# Designing a minibinder against a WYL domain-containing protein

An exposed isoleucine, flanked by arginines, was the most distinctive residue of this binding site. It belonged to a WYL domain-containing protein from a Chloroflexota bacterium, and the sequence used may be just one domain of that protein.

Target sequence: MPTIRSKADYEYCLLEILRDARGRVSRVQVYRDFERRYYSSVGGEERTGSSHGGTGPPKWQRGLDDAARRLIINRKVYAPDEDSLEIV

Starting binder, a helical minibinder of 90 residues: SSEKILELAEKLVEIMRQVFEKYLEELKKAPKSEREAIENMLQKTVQKFYEKIERLAEDDEDAEEEAEKRLLRLIFNLRKKLKEIFKENQ

Modelled complex:
């Protein structure tokens, strides 16, 4: 399994999770599914470090949040509400 | 710097808001049959602004995150207004 580090890596993982779910997925479930599938592949500080200078969420969660935002902007993911995601 | 990058990104988002407001005025006049073409044009415009923000903030992850959040809020509001316009014209 290649190391998950880049923007594209997180986007790939998120799309795979949403594709497999075949419907609406909560953001909490996305984090759980990502952790189950990919946590051991997350590179170094991304895996254990905290975002925003140490006060924010884990860096891998930021990676997923950023990926979701970019995919929503580009119409590859649909956000029916603030807490849910769905493949387009 | 981070403050300079965010300031420039905020100016880009404000420009996009102004473009969208003018576009929404034209949409109110457009026939229902042009709806798909209008949505495609809007998405192309959104993509252009997204790409500019990405290039502007490529060296500052925190500024990029904040600029993209502001862009996403604007896009959500635009898509909501589009749904309202198209619903009333059904």
């Amino acid at each position: 399994m290649p190391t998950i580090r880049s923007k594209a890596d997180y986007e790939y993982c998120l799309l795979e999770i949403l594709r497999d779910a075949r419907g609406r997925v909560s953001r909490v479930q996305v984090y759980r599914d990502f952790e189950r599938r990919y946590y051991s592949s997350v590179g170094g500080e991304e895996r254990t470090g905290s975002s925003h200078g140490g006060t924010g969420p884990p860096k891998w969660q930021r990676g997923l949040d950023d990926a979701a935002r970019r995919l929503i902007i580009n119409r590859k993911v649909y956000a029916p509400d603030e807490d849910s995601l769905e493949i387009v | 710097s981070s403050e300079k990058i965010l300031e420039l990104a905020e100016k880009l988002v404000e420009i996009m808001r102004q473009v969208f407001e003018k576009y929404l005025e034209e949409l109110k006049k457009a026939p229902k049959s042009e709806r798909e073409a209008i949505e495609n044009m809007l998405q192309k415009t959104v993509q252009k602004f997204y790409e500019k923000i990405e290039r502007l903030a490529e060296d500052d992850e925190d500024a990029e995150e904040e600029a993209e959040k502001r862009l996403l809020r604007l896009i959500f509001n635009l898509r909501k207004k589009l749904k309202e316009i198209f619903k009333e014209n059904q």

All structures and outcomes here came from computational prediction, not measurement, and real binding may differ.

The starting binder met the target with its second and third helices. Binder Y50, L71 and I75 lay against that isoleucine, target I73, while acidic binder residues paired with target K7, R62 and R69. Each variant made one substitution in the baseline, meaning the best design up to that point.

## 1. L72V

L72V, in the binder's third helix, gave a better predicted binder. Leucine had rested against target R69 and I72; valine kept both and also touched I73. The shorter, branched side chain may have let the helix settle more snugly on this hydrophobic patch.

Elsewhere, binder Q47 gained a hydrogen bond to the target I73 backbone, and binder E65 and R73 formed salt bridges with target R69 and E82, respectively. The bridges to target K7 and the contact of binder Y50 with target R70 were lost. This variant became the baseline.

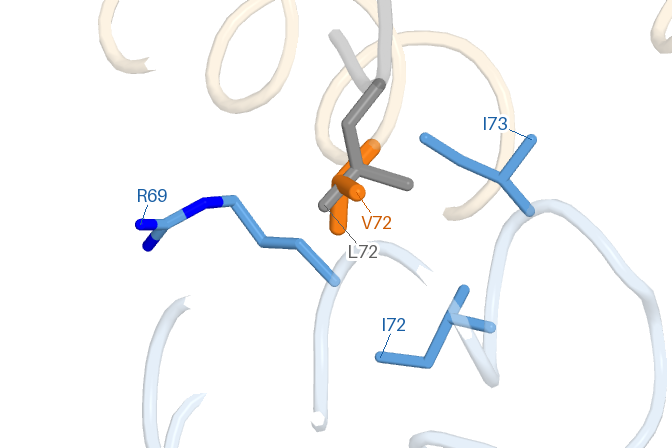
L72V beside target R69, I72 and I73, with the old side chain in gray, the new one in orange and target residues in blue. Only one of the repeated predictions is pictured each time, with dashes for its possible hydrogen bonds; the text follows the consensus of the predictions, so the two can differ.

## 2. R79M

With R79M, further along the third helix, predicted affinity fell sharply. Arginine had sat near target R75, so removing its charge might have seemed helpful. Methionine, however, made no lasting contact with the target, and binder Q47 lost its backbone hydrogen bond. In the starting design, this arginine had hydrogen-bonded to the backbone of target I72 and I73, which suggests a polar role that methionine could not fill. R79 was kept.

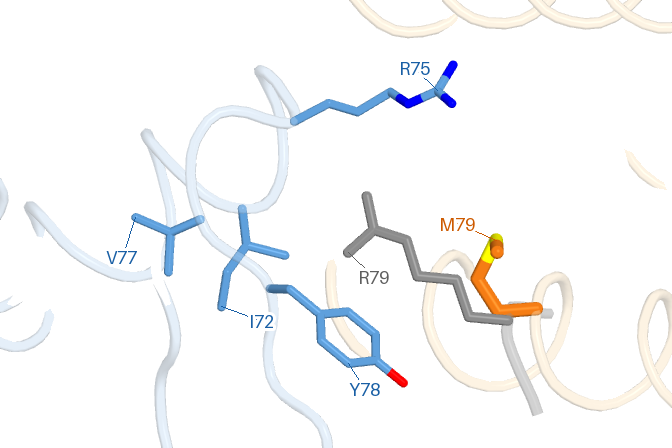
R79M with target I72, R75, V77 and Y78.

## 3. E65K

The charge reversal E65K, in the third helix, was expected to make a weaker binder. Glutamate had hydrogen-bonded to target H52 and bridged target R62 and R69, despite lying near the acidic D66. Lysine paired with D66 but gave up the other partners, and binder D62 lost its bridge to target R62 too. The surrounding arginines probably mattered more than the lone aspartate, and the baseline stood.

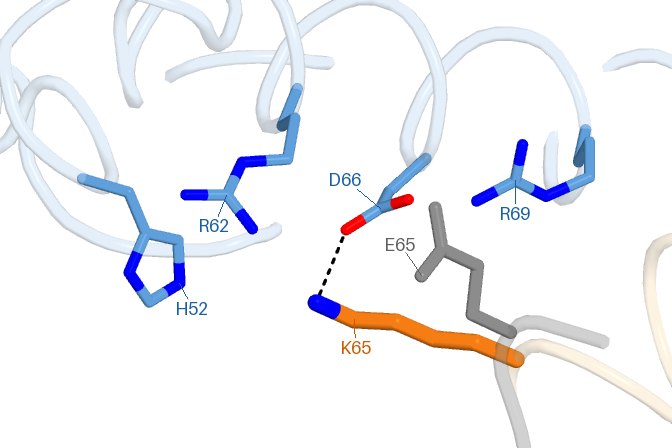
E65K among target H52, R62, D66 and R69.

## 4. L8R

L8R, in the first helix, left predicted affinity essentially unchanged. Neither leucine nor arginine engaged the target, consistent with a position away from the interface. The substitution was not carried forward.

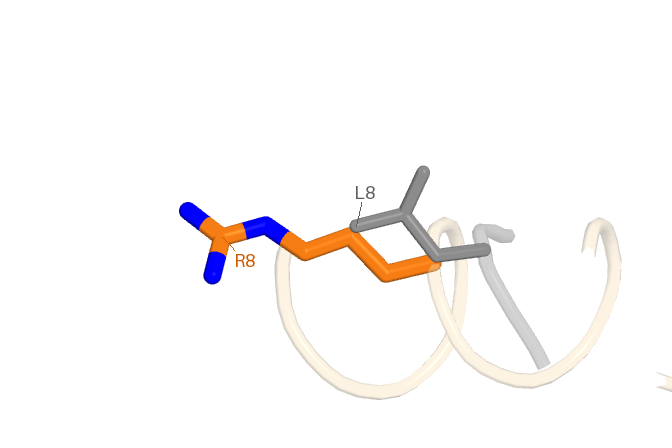
L8R, with no target residue close enough to draw.

## 5. E61N

The modelled interaction got weaker with E61N, near the start of the third helix. Glutamate had lain against target R62 and formed a salt bridge with it, whereas the shorter, neutral asparagine only grazed that arginine. Removing a negative charge near target D66 apparently did not make up for the lost ion pair. E61 stayed.

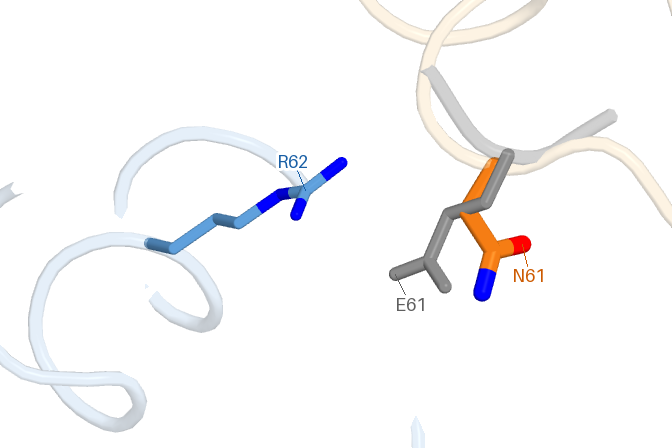
E61N next to target R62.

## 6. K69Y

K69Y, in the middle of the third helix, produced a far poorer predicted binder. The binder's lysine had lain along target R69. With tyrosine, the complex could not be modelled reliably, so there were no new contacts to interpret. A rigid ring may have been too bulky for a space that suited a slim, flexible chain. The variant was discarded.

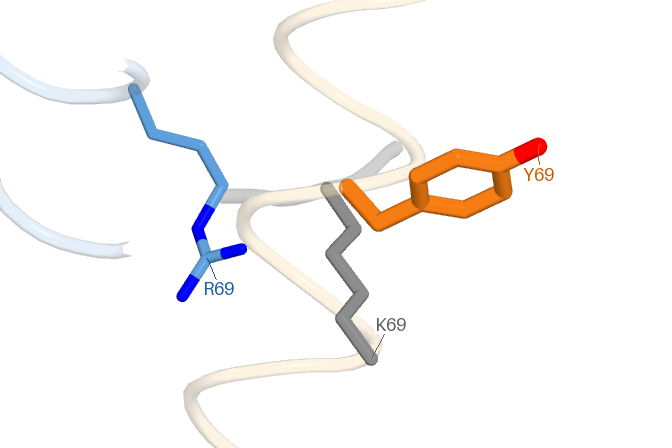
Binder K69Y beside target R69.

## 7. K69R

The more conservative K69R also had a negative predicted effect, though a smaller one. Arginine still lay against target R69, but its positive charge now sat close to that residue's own, and binder R73 lost its bridge to target E82. Since lysine is positive too, the size of the end group and the placement of its charge probably mattered. Both replacements were bulkier than lysine, which remained in the baseline.

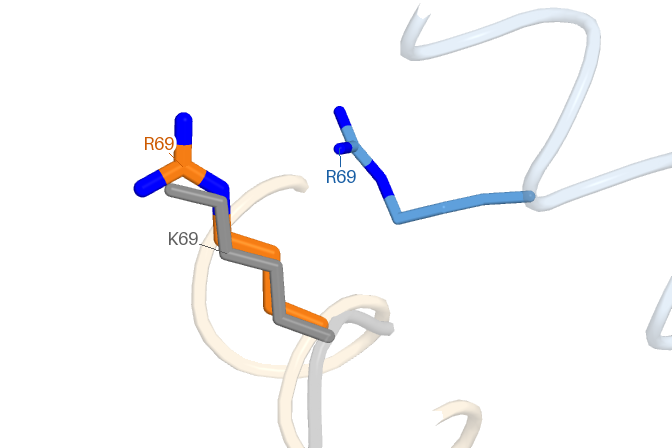
Binder K69R beside target R69.

## 8. V72A

Predicted affinity dropped steeply with V72A. Valine had touched target R69, I72 and I73, while the alanine variant yielded no trustworthy binding arrangement. Together with the leucine result, this suggested a narrow size preference: alanine probably left a gap, leucine was somewhat large, and valine fitted best. V72 was retained.

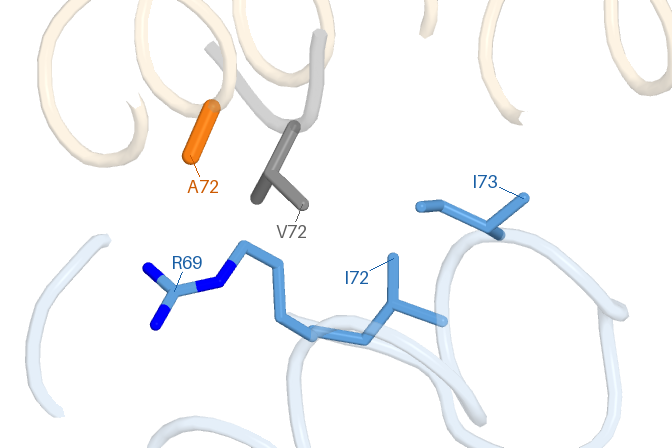
V72A facing target R69, I72 and I73.

## 9. Y50L

Y50L, in the second helix, was a poorer predicted binder. Leucine touched target I73 just as tyrosine had, but the surroundings shifted. Binder Q47 lost its hydrogen bond to the target backbone and binder E61 no longer rested on target R62, although binder E64 regained its bridge to target K7 and binder R79 bonded to the target I72 backbone. The broad aromatic ring may have supported the interface better than a smaller aliphatic group. Tyrosine stayed.

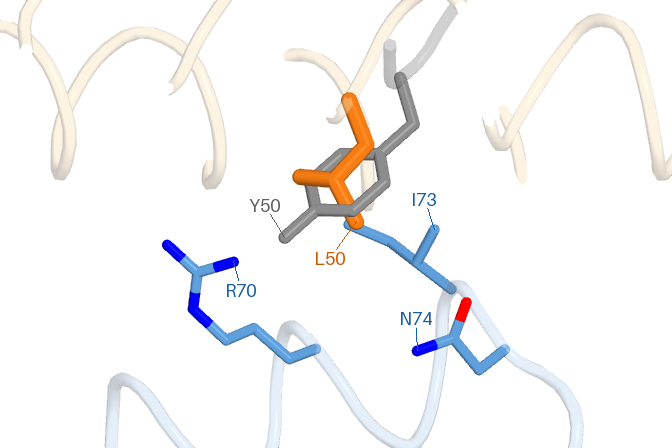
Y50L near target R70, I73 and N74.

## 10. E10L

Predicted affinity rose with E10L, in the first helix. Neither side chain made a steady contact with the target, and the one change at the interface was a restored salt bridge between binder E64 and target K7. Leucine might have stabilized the helical bundle, but the contacts did not establish a cause. E10L joined L72V in the baseline.

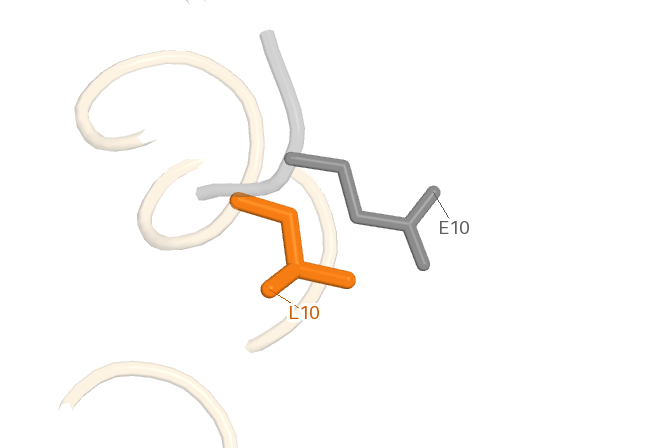
E10L, with no target residue near enough to appear.

## 11. Q43E

Q43E, in the second helix, weakened the modelled interaction. Glutamine had hydrogen-bonded to the backbone of target I73 while resting against target R75. Glutamate stayed against R75 and added a salt bridge, but lost the backbone bond; binder E68 and R79 also slipped away from target I73 and Y78, respectively.

A glutamine amide can donate a hydrogen bond to a backbone carbonyl, which a charged carboxylate cannot. That bond was probably worth more than an exposed ion pair. The baseline kept Q43.

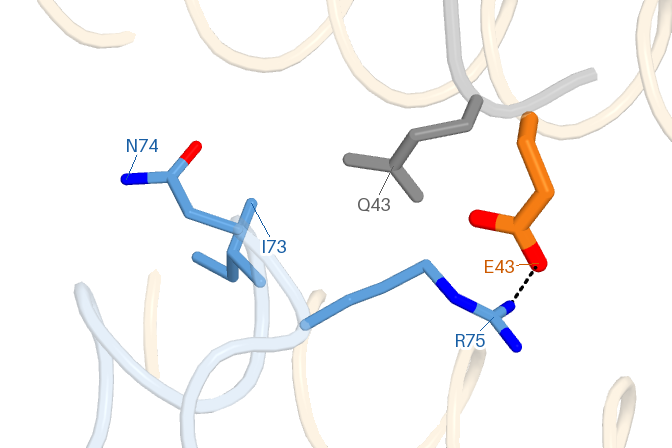
Q43E with target I73, N74 and R75.

## 12. E54P

E54P, later in the second helix, was expected to bind more weakly. Glutamate had only brushed target R70, and proline held no contact at all. More tellingly, binder E61 and E64 lost their bridges to target R62 and K7. Proline lacks the backbone NH that helices rely on, so it may have distorted this segment and displaced the acidic residues beyond it. It was not adopted.

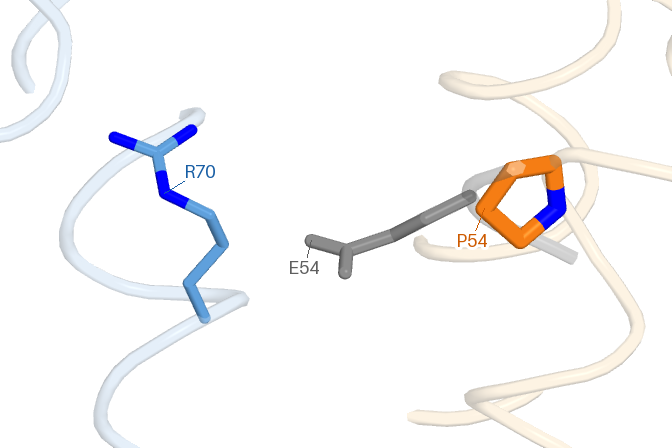
E54P near target R70.

## 13. F76M

The predicted effect of F76M, in the third helix, was about neutral. Phenylalanine had touched target D81, and the flexible methionine reached A79 and E82 as well. Meanwhile, binder R79 gained a backbone hydrogen bond to target I72, and binder E64 lost its bridge to target K7. Wider contact at this edge brought no net predicted benefit, so F76 remained.

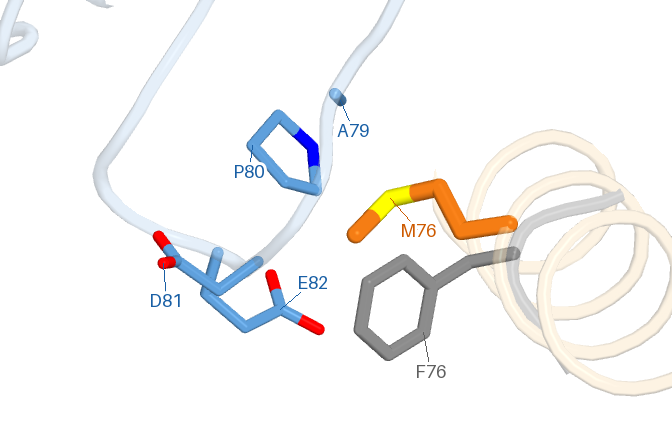
F76M alongside target A79, P80, D81 and E82.

## 14. E65S

E65S lowered predicted affinity. Serine hydrogen-bonded to target D66 but did not replace the glutamate's links to target H52, R62 and R69, and binder E61 also lost its bridge to R62. Serine and lysine had thus both found a partner in D66, and both fared worse. The likely common cause was the loss of a long acidic side chain facing basic neighbours. E65 was kept.

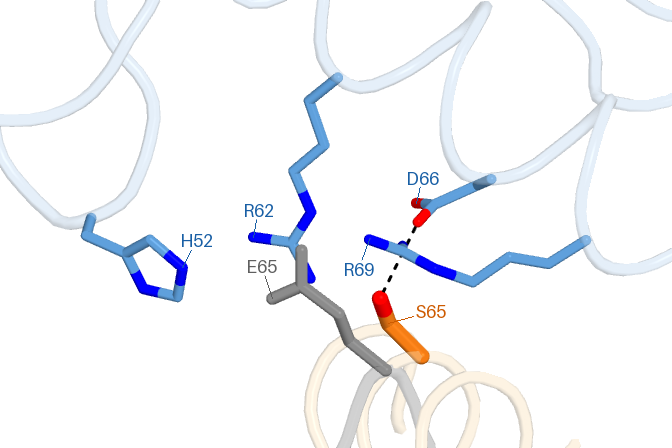
E65S among target H52, R62, D66 and R69.

## 15. I75H

I75H, in the third helix, was expected to be a much weaker binder. The binder's isoleucine had pressed against target I73; with histidine, no dependable model of the complex emerged. A flat, polar ring was probably a poor match for this aliphatic contact. The baseline was left as it was.

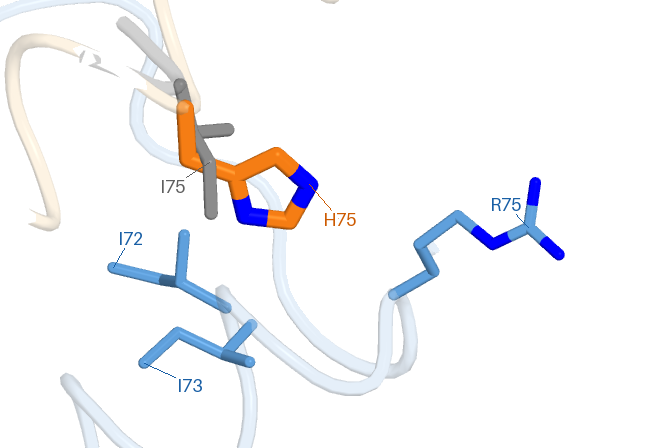
Binder I75H near target I72, I73 and R75.

## 16. E68L

The modelled interaction got stronger with E68L, in the third helix. Glutamate had touched target R69 and I73, but its charge lay close to target D66. Leucine instead nestled against target D66, R69 and R70. It plausibly removed a repulsion while covering the hydrocarbon portions of those charged side chains.

Nearby, binder E54 bridged target K7 and binder E64 bridged target R70. There were costs: binder E65 lost its bridge to target R69, binder F76 and R79 drew away from target D81 and Y78, and binder E61 approached the like charge of target E46. E68L entered the baseline.

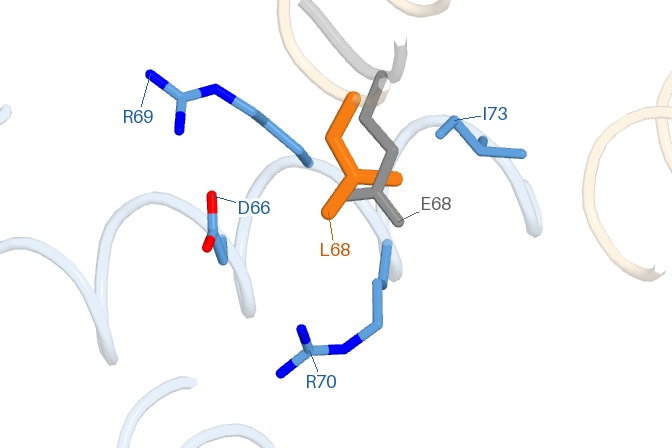
E68L with target D66, R69, R70 and I73.

## 17. F86K

F86K, near the end of the third helix, made no appreciable difference to predicted affinity. Neither residue had a persistent target contact, which probably explains why so large a chemical change was tolerated. It was not retained.

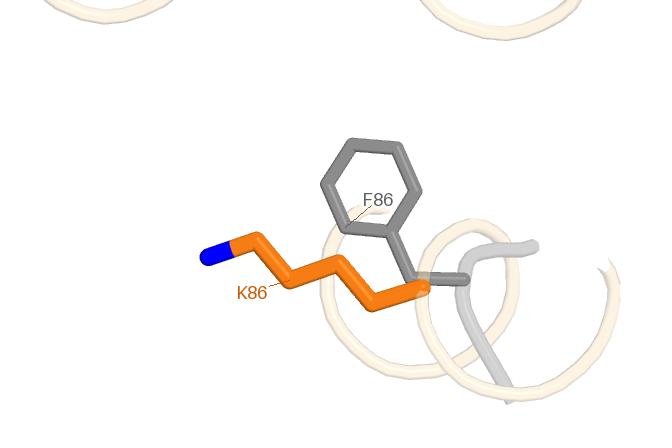
F86K, with no target residue within drawing range.

## The resulting design

The best design combined L72V, E10L and E68L. It was a far better predicted binder than the starting sequence, and its interface was modelled with confidence.

Final sequence: SSEKILELALKLVEIMRQVFEKYLEELKKAPKSEREAIENMLQKTVQKFYEKIERLAEDDEDAEEEALKRLVRLIFNLRKKLKEIFKENQ

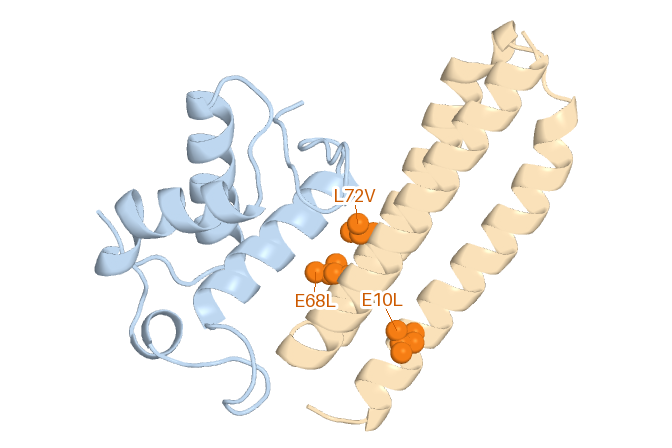
The final complex, with the target in pale blue, the binder in pale orange and side chains that differ from the start as orange spheres.

## What this target wants from a binder

The predictions favored a closely fitted hydrophobic cover for target I73, supplied by binder Y50, L71, V72 and I75. Position 50 did better with an aromatic ring, 72 with valine and 75 with an aliphatic side chain; L71 was never varied. Next to this patch, leucine at binder position 68 suited the surface of target D66, R69 and R70 better than glutamate, and lysine was the preferred neighbour for target R69 at binder position 69.

Around that core, the models favored acidic residues at binder positions 61 and 65 facing target R62, with binder D62, E54 and E64 adding bridges to target R62, K7 and R70. At the other end, they preferred a hydrogen-bond donor, binder Q43, for the target I73 backbone, and arginine at binder position 79 despite the nearby target R75. Leucine at binder position 10 was favored without touching the target.

The predictions argued against shrinking binder position 72 to alanine, placing a polar ring at 75, enlarging 69, or putting proline at 54. They also discouraged trading established polar contacts for a new pairing with target D66 or R75.